Target: holo-[acyl-carrier-protein] synthase from Clostridia, sequence MRILNGIDIIRISRIKNIIEKFGDKFINRVFLPNEIKYCESRGNKAIHYAVRIAAKEAVAKALGTGISKDISWKDIEVVNNDTGKPEVILHNEAKNVLKRMGGYDVSLSLSHEGNNAVAQVIILIKS

Starting binder, a 76-residue minibinder, sequence SKYLVTAEFINDGNGKYAIVDIVEEEEEEVEEEEVFNEVLDDMAEILEKAVELGFNEEEVDDVFDVLIIKLFKVFR

Co-folded model of the target and the binder:
């Protein structure tokens, strides 16, 4: 059994500024519809968008691919389960990469403090 | 640090695209949030120029997708 990990930290004010500058043009290129619905339903939506970007970056780091033409922002979806716990759904090439490496569990944790949003991802790989 | 947002616009007969980059320059440090916002303004200018050069909405979106990737690689 092997472990892969990724971590990313993002300044919330930068995400707020991108959204103020580009609006839906930015939001619709990075987030899936269910992510947008969740973030827009929350107070202080910039925090929720920021942790999701950090999560997408952290997943891409853990997969070893980064965000690119092959693994896009929308291939990595953050969802919340019935208890409000964040989880990851992988789509398209991101899902294929995970499968090819023998990945069977993806664990996500999100946090924010002050102007910083952080995401940590752990992937379990079957030997 | 100061950042340059660059674009080379190409029309190869099958479509229009741009080779874009965001590059750090060695300069006297300016307020960090101001520097970031200047890059956003420069990105917006590149998108406006793409429209002026006849890029359609999908072609502009493709330019924007690459700019977003470069932005987050530079401003970790």
């Amino acid at each position: 059994m092997r472990i892969l990990n990724g971590i990313d930290i993002i300044r919330i004010s930068r995400i707020k500024n991108i959204i103020e500058k580009f609006g839906d043009k930015f939001i619709n290129r990075v987030f899936l519809p269910n992510e947008i619905k969740y973030c827009e339903s929350r107070g202080n939506k910039a925090i929720h968008y920021a942790v999701r970007i950090a999560a997408k970056e952290a997943v891409a780091k853990a997969l070893g691919t980064g965000i690119s033409k092959d693994i896009s922002w929308k291939d990595i979806e953050v969802v919340n389960n019935d208890t409000g716990k964040p989880e990851v759904i992988l789509h398209n090439e991101a899902k294929n990469v995970l499968k090819r490496m023998g990945g069977y569990d993806v664990s996500l944790s999100l946090s924010h403090e002050g102007n910083n949003a952080v995401a940590q991802v752990i992937i379990l790989i079957k030997s | 640090s100061k950042y340059l947002v660059t674009a080379e616009f190409i029309n190869d007969g099958n479509g229009k695209y741009a080779i874009v980059d965001i590059v750090e320059e060695e300069e006297e440090e300016v307020e960090e949030e101001e520097v970031f916002n200047e890059v956003l303004d420069d990105m917006a200018e590149i998108l406006e120029k793409a429209v002026e050069l006849g890029f359609n909405e999908e072609e502009v979106d493709d330019v924007f997708d690459v700019l977003i990737i470069k932005l987050f690689k530079v401003f970790r």

Every structure and every binding outcome below is computed from models, not measured, and should be read as a prediction.

## Candidate 1

Candidate 1 makes the mutations N37A/F75L in the starting design, which serves as the first running best. Predicted affinity is essentially unchanged, and the starting design is kept. Asn37, in the binder's first helix, hydrogen-bonds to target Asn17; Ala37 has no side chain that can do so and makes no steady contact. Phe75, in the C-terminal loop, packs against target Arg14, whereas Leu75 touches the same arginine through a backbone hydrogen bond. Binder Arg76 also gains a salt bridge to target Glu57. This new charge pairing may offset the lost hydrogen bond.

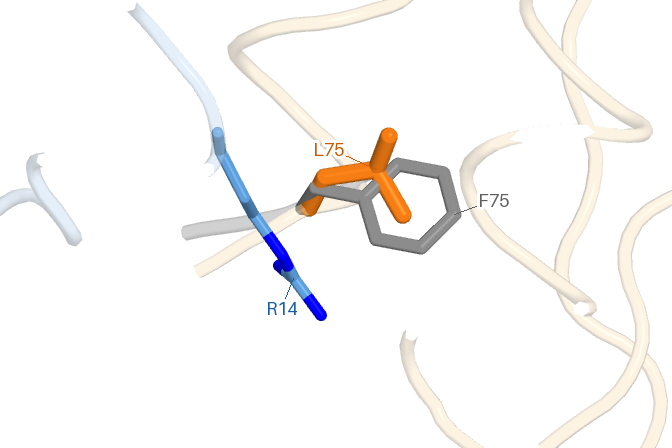
Close-up of F75L, with the old side chain in gray, the new one in orange and target residue Arg14 in blue. Throughout, dashed lines are the polar contacts of just the one model drawn; a bond that most other predictions lack is treated as absent in the text.

## Candidate 2

The mutations here are V35A/V66D/F72L, again made in the starting design. By the score the candidate is superior, and it becomes the running best. Position 35, in the first helix, has no steady target contact before or after. Asp66, in the second helix, comes only marginally near target Lys69. The largest change is at position 72, also in the second helix: Phe72 packs on Ile15, Ile18, Phe26, Ile53 and Trp73 of the target, while the smaller Leu72 keeps only Trp73. Elsewhere, binder Glu32 gains a salt bridge to target Arg14. That added charge pairing may contribute, but the three mutations are not separated, so none can be credited.

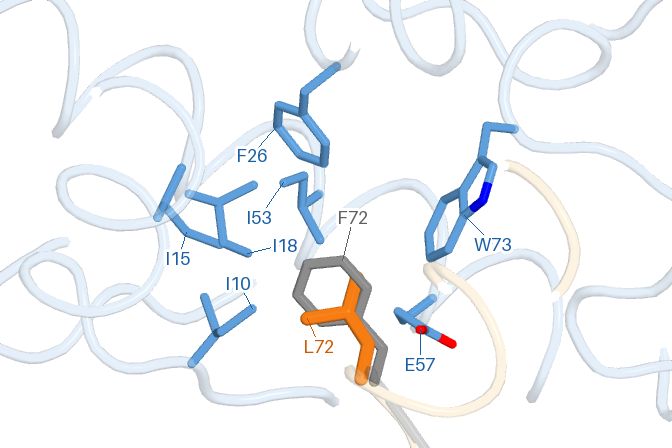
Close-up of F72L, with target residues Ile15, Ile18, Phe26, Ile53 and Trp73 among those drawn.

## Candidate 3

Candidate 3 combines V23E with D66V, the latter restoring the original valine. Its predicted affinity is level with that of the running best, which stays in place. Residue 23 lies in the binder's second strand and has no steady target contact as either valine or glutamate. At position 66, the slight approach to target Lys69 disappears with the aspartate. Since neither site contributes a firm contact, a flat result is unsurprising.

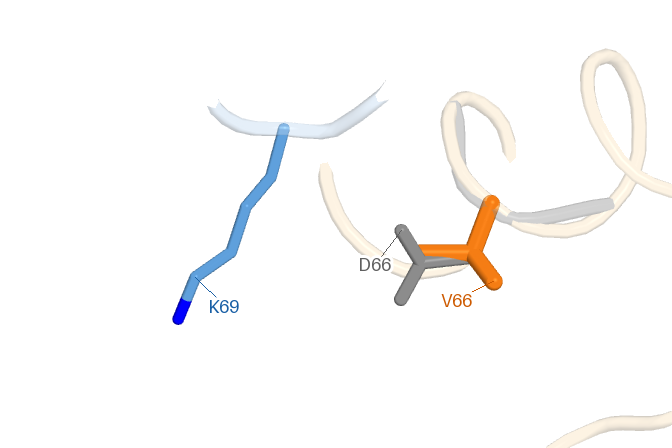
Close-up of D66V, with target residue Lys69 drawn.

## Candidate 4

With D61I/I68R, both changes fall in the second helix. Predicted affinity is far lower, and the running best is retained. Before the change, Asp61 forms salt bridges with target Lys25 and Arg29, and Ile68 packs on target Phe26 and Trp73. The model finds no reliable placement for the mutated binder, so its new contacts cannot be read. A plausible inference is that the pair removes a negative charge facing two basic residues and puts a positive charge where a greasy side chain sat.

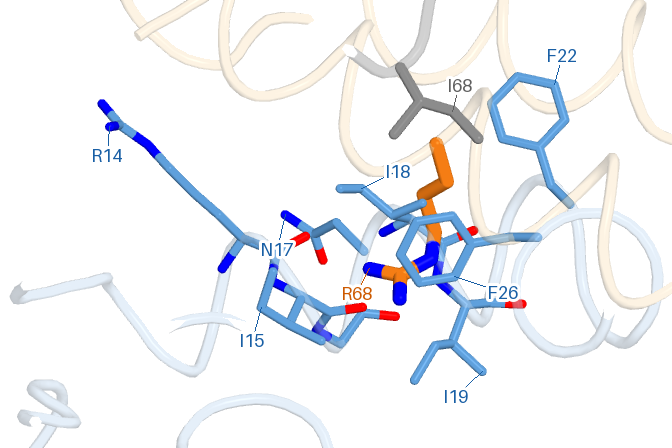
Close-up of I68R, the variant laid onto the earlier design's pose, with target residues Ile18, Phe22 and Phe26 among those drawn.

## Candidate 5

Candidate 5 carries E38M/D61N. It is superior by the score and replaces the running best. Residue 38, in the first helix, makes no steady target contact with either side chain. At position 61, the salt bridges to target Lys25 and Arg29 give way to a hydrogen bond with Lys25, while packing against Arg29 persists. On paper this exchanges stronger charge pairing for a weaker polar contact, so the contacts do not explain the gain, and the two mutations are not tested apart.

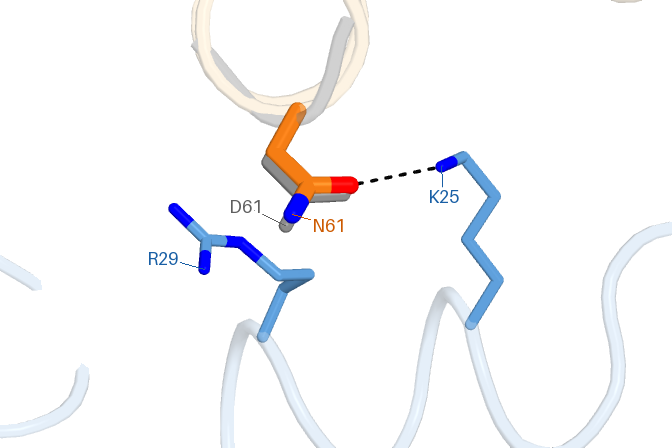
Close-up of D61N, with target residues Lys25 and Arg29 drawn.

## Candidate 6

M38E/L72F returns two positions to their original residues. The score shows no meaningful difference, and the running best is unchanged. Glu38 still has no steady target contact. Phe72 regains its packing on target Ile15, Ile18, Phe26 and Ile53 alongside Trp73, and binder Ile68 adds contact with target Val30. This broader greasy contact brings no predicted advantage in this pairing; perhaps leucine already fills the site well enough.

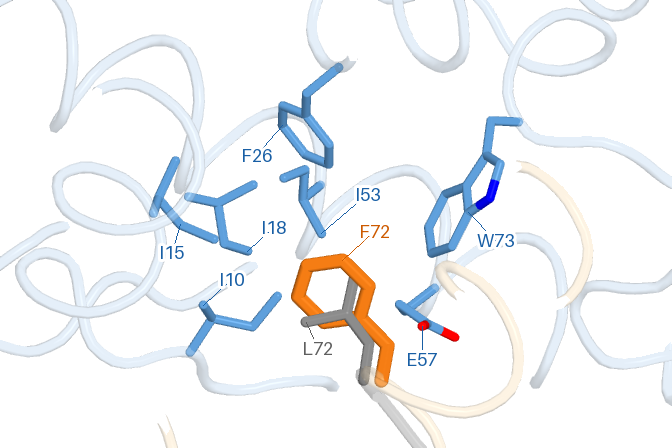
Close-up of L72F, with target residues Ile15, Ile18, Phe26, Ile53 and Trp73 among those drawn.

## Candidate 7

Three mutations, N61W/L71I/R76E, make up this candidate. It is inferior by the score, so the running best stands. Trp61 packs on target Lys25 and Arg29 but gives up the asparagine's hydrogen bond to Lys25. Ile71, in the second helix, loses the leucine's packing on target Ile18. In the C-terminal loop, Arg76 pairs with target Asp8 and Glu57, though it also lies near the like-charged Lys61; Glu76 makes no steady contact. Reversing the charge beside two target acids is a likely cost, although the other two changes may share it.

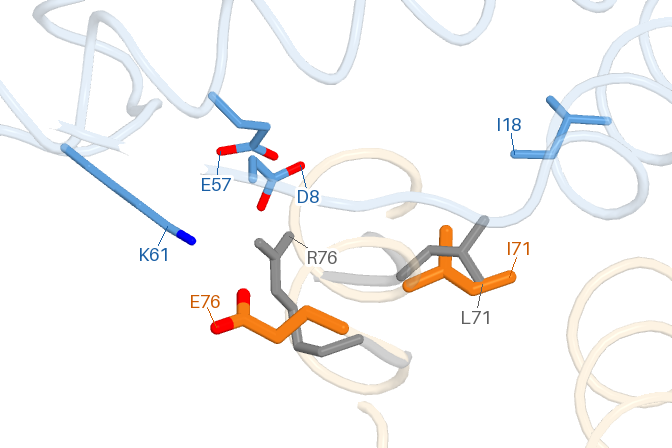
Close-up of R76E and L71I, with target residues Asp8, Ile18, Glu57 and Lys61 drawn.

## Candidate 8

Candidate 8 tests N61Q/F75I. Predicted affinity drops sharply, and the running best remains. Asn61 hydrogen-bonds to target Lys25 and packs on Arg29, while Phe75 packs on Arg14. No trustworthy pose emerges for the variant, leaving the fate of these contacts unknown. Glutamine keeps the polar group of asparagine on a longer side chain, and isoleucine remains greasy, so simple chemistry does not account for so large a loss.

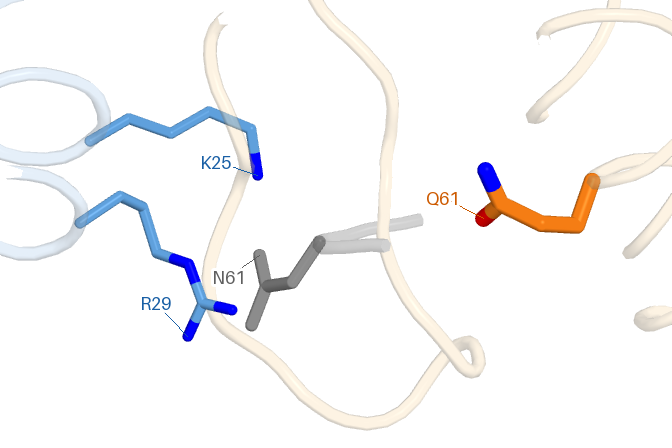
Close-up of N61Q, the variant laid onto the earlier design's pose, with target residues Lys25 and Arg29 drawn.

## Candidate 9

E33W/F64L alters one residue in each helix. Predicted affinity is lower, and the running best is kept. Glu33 forms salt bridges with target Arg11 and Arg14; Trp33 has no steady contact. Phe64 packs on target Phe22, Lys25, Phe26 and Arg29, but the smaller Leu64 retains only Lys25. Hydrogen bonds from binder Asn37 and Asn61 are also lost. New salt bridges from binder Glu58 and Asp62 to target Arg29, and a backbone hydrogen bond from Arg76 to Arg14, apparently do not compensate for the missing charge pairing and aromatic bulk.

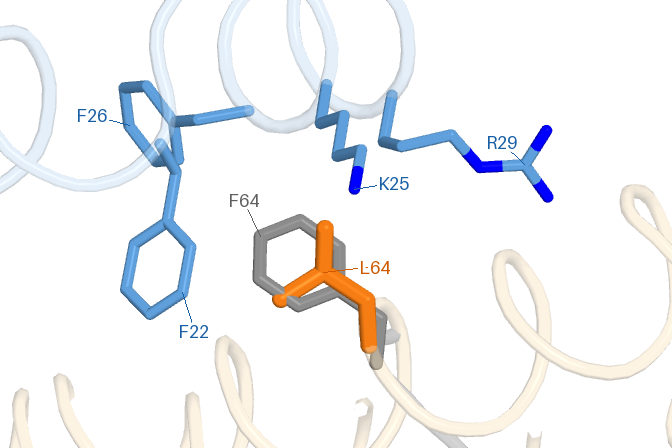
Close-up of F64L, with target residues Phe22, Lys25, Phe26 and Arg29 drawn.

## Candidate 10

In this candidate the mutations are L47K/I68H. By the score it is far inferior, and the running best does not change. Leu47, near the end of the first helix, makes only light contact with target Phe22 and Lys25, and Ile68 packs on Phe26. The mutated complex is not modeled with confidence. Lysine at 47 would bring a positive charge toward target Lys25, and histidine at 68 is more polar than isoleucine; either could plausibly hurt.

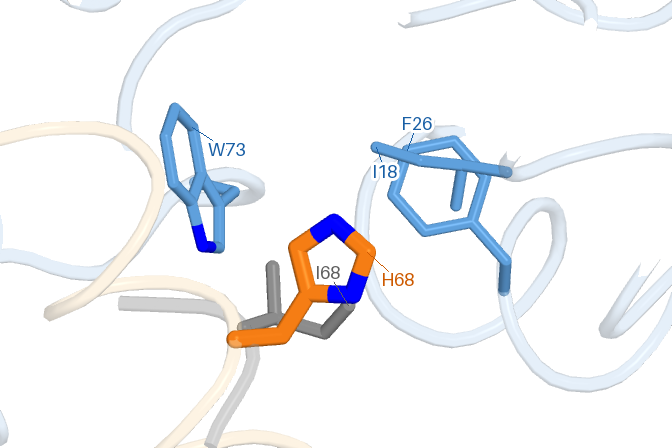
Close-up of I68H, the variant laid onto the earlier design's pose, with target residues Ile18, Phe26 and Trp73 drawn.

## Candidate 11

Candidate 11 places two tryptophans, E33W/N61W. Its predicted affinity is lower than that of the running best, which is retained. Trp33 again makes no steady contact in place of the glutamate's salt bridges to target Arg11 and Arg14. Trp61 packs on Lys25 and Arg29 without the hydrogen bond to Lys25, and binder Asn37 loses its hydrogen bond to target Asn17. The likeliest reason is that a neutral aromatic cannot replace the acid's charge pairing at position 33.

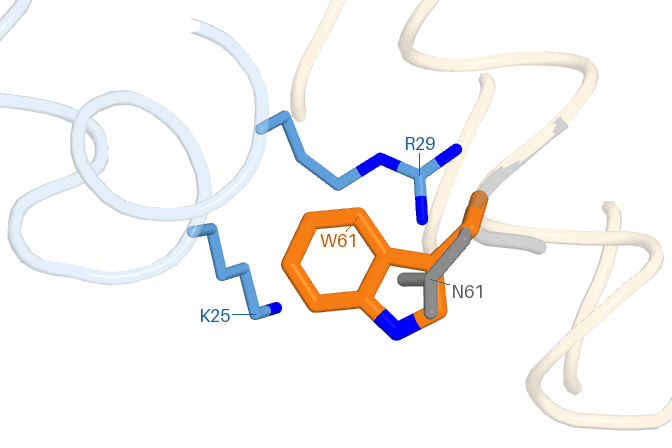
Close-up of N61W, with target residues Lys25 and Arg29 drawn.

## Candidate 12

L40E/F64I changes two greasy contact residues, one in each helix. Predicted affinity is far lower, and the running best stays. Leu40 packs on target Asn17, Ile18, Lys21 and Phe22; Phe64 packs on Phe22, Lys25, Phe26 and Arg29. The variant has no dependable pose. Glutamate would set a charge against Ile18 and Phe22, while isoleucine lacks the aromatic ring of phenylalanine, so poorer greasy packing is a reasonable inference.

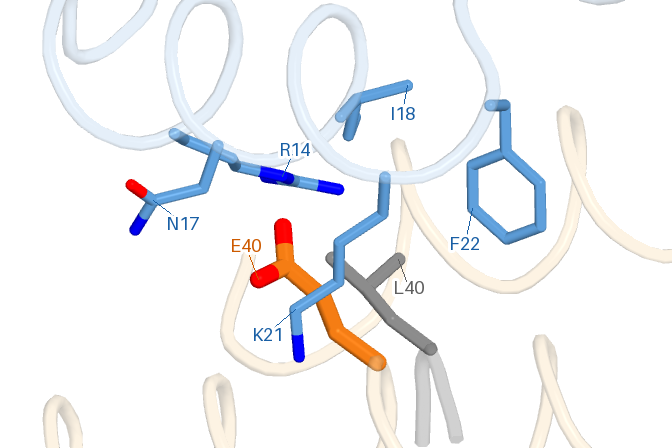
Close-up of L40E, with target residues Arg14, Asn17, Ile18, Lys21 and Phe22 drawn.

## Candidate 13

The mutations are L40F/A44P/I68M. The score places this candidate far below the running best, which is unchanged. Leu40 contacts target Asn17, Ile18, Lys21 and Phe22, Ala44 packs on Phe22, and Ile68 packs on Phe26. The model cannot place the altered binder confidently. All three new residues are nonpolar, so polarity is not the obvious problem; proline within the first helix probably disturbs it, though the larger phenylalanine could also contribute.

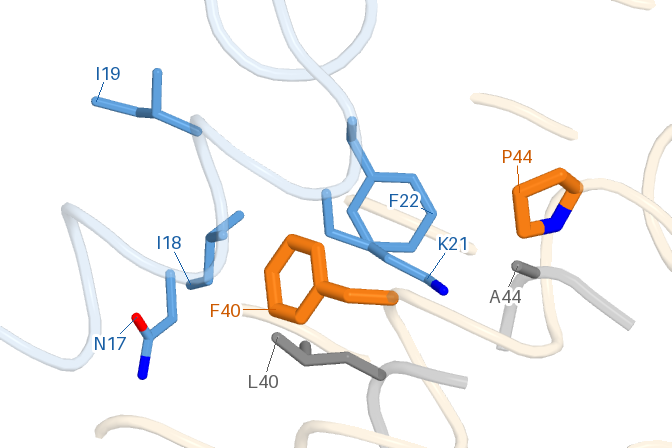
Close-up of L40F and A44P, the variant laid onto the earlier design's pose, with target residues Asn17, Ile18, Lys21 and Phe22 among those drawn.

## Candidate 14

F36Y/D41E/M43Q touches three sites in the first helix. Predicted affinity is much reduced, and the running best holds. Phe36 packs on target Arg14 and Ile18, Asp41 forms a salt bridge with Lys21, and Met43 packs on Phe22. Again the pose is too uncertain to show what replaces these contacts. Tyrosine keeps the aromatic ring and glutamate keeps the charge, so the polar glutamine facing Phe22 is one possible culprit, but the data do not isolate it.

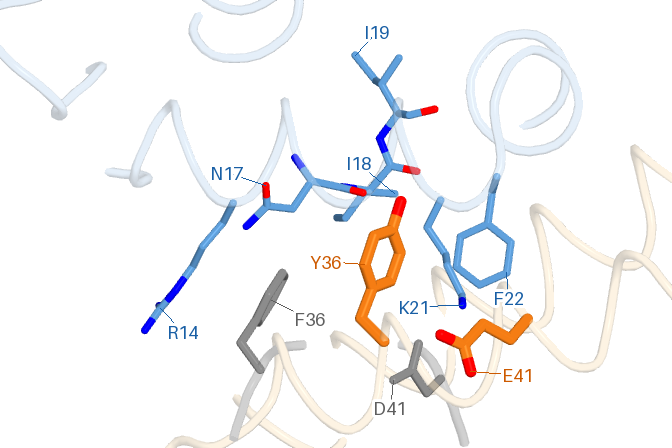
Close-up of F36Y and D41E, the variant laid onto the earlier design's pose, with target residues Arg14, Ile18 and Lys21 among those drawn.

## Candidate 15

Candidate 15 joins N11E, in the first strand, to F36H, in the first helix. It is superior by the score and becomes the running best. Residue 11 has no steady target contact before or after. His36 still packs on target Arg14 but no longer on Ile18. Binder Ile68 gains packing on Val30, and the Arg76 side chain hydrogen-bonds to the backbone of target Ile9, while Asn37 and Asn61 lose their hydrogen bonds to Asn17 and Lys25. With gains and losses on both sides, the contacts do not settle the cause.

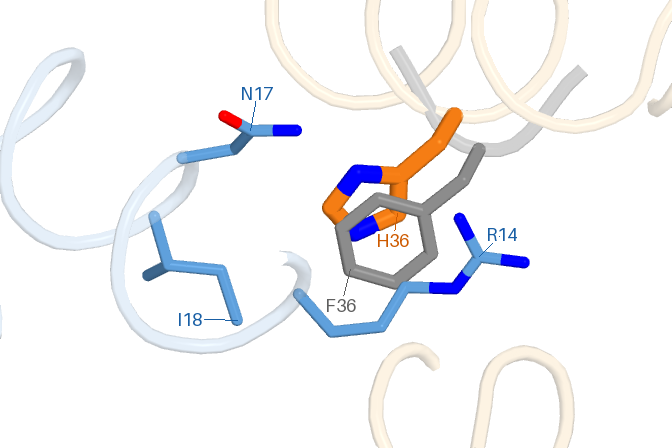
Close-up of F36H, with target residues Arg14, Asn17 and Ile18 drawn.

## Candidate 16

E32S/E33Q neutralizes two neighboring acids in the first helix. Predicted affinity is lower, and the running best is retained. Glu32 forms salt bridges with target Arg11 and Arg14, but Ser32 offers only a hydrogen bond to Arg14. Glu33 pairs with Arg14 and hydrogen-bonds to Asn17, while Gln33 makes only faint contact with either. Removing negative charge opposite two arginines is the probable reason.

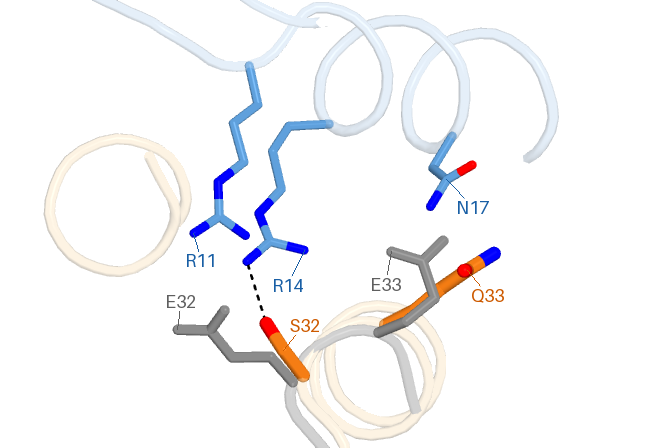
Close-up of E32S and E33Q, with target residues Arg11, Arg14 and Asn17 drawn.

## The final design

The overall best is candidate 15, which differs from the starting design by N11E/V35A/F36H/E38M/D61N/V66D/F72L. Its predicted affinity is far higher than that of the start, and its interface is modeled with confidence.

Final binder sequence SKYLVTAEFIEDGNGKYAIVDIVEEEEEEVEEEEAHNMVLDDMAEILEKAVELGFNEEEVNDVFDDLIIKLLKVFR

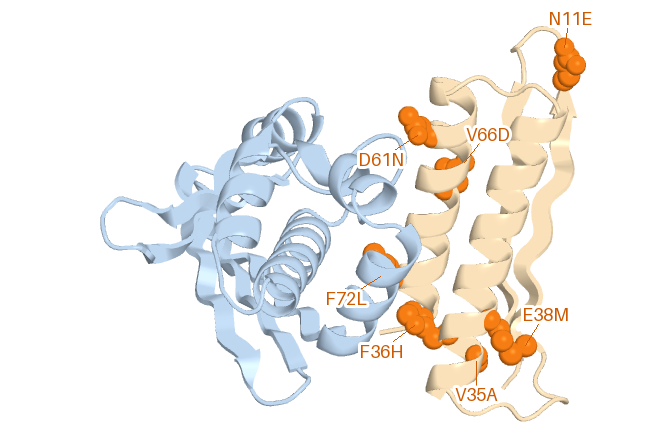
The whole final complex, with the target in pale blue, the binder in pale orange and the side chains that differ from the start as orange spheres.

## What this target favors

The predictions favor an acidic patch on the binder's first helix. Glu32 and Glu33 face target Arg11 and Arg14, and every candidate that neutralizes Glu33 scores lower, including the one that changes only these two acids. At the other end of the binder, Arg76 suits target Asp8 and Glu57; its reversal to glutamate appears only in an inferior combination.

Between these charged regions, the target's Ile18, Phe22, Phe26 and Trp73 favor greasy side chains. Leu40, Phe64 and Ile68 carry much of this contact, and every replacement tried at them falls in an inferior candidate, always alongside other mutations. Charged or polar residues are best avoided here, and even greasy substitutes are risky. Ala44 is best left as a small residue, with proline avoided in the helix. Position 72 appears to accept either leucine or phenylalanine.

Near target Lys25 and Arg29, asparagine at position 61 appears in the best designs, while isoleucine, glutamine and tryptophan appear only in inferior ones. Lysine at position 47, close to Lys25, is also a doubtful choice. Histidine at position 36 belongs to the best design, but its own share of the gain is unknown.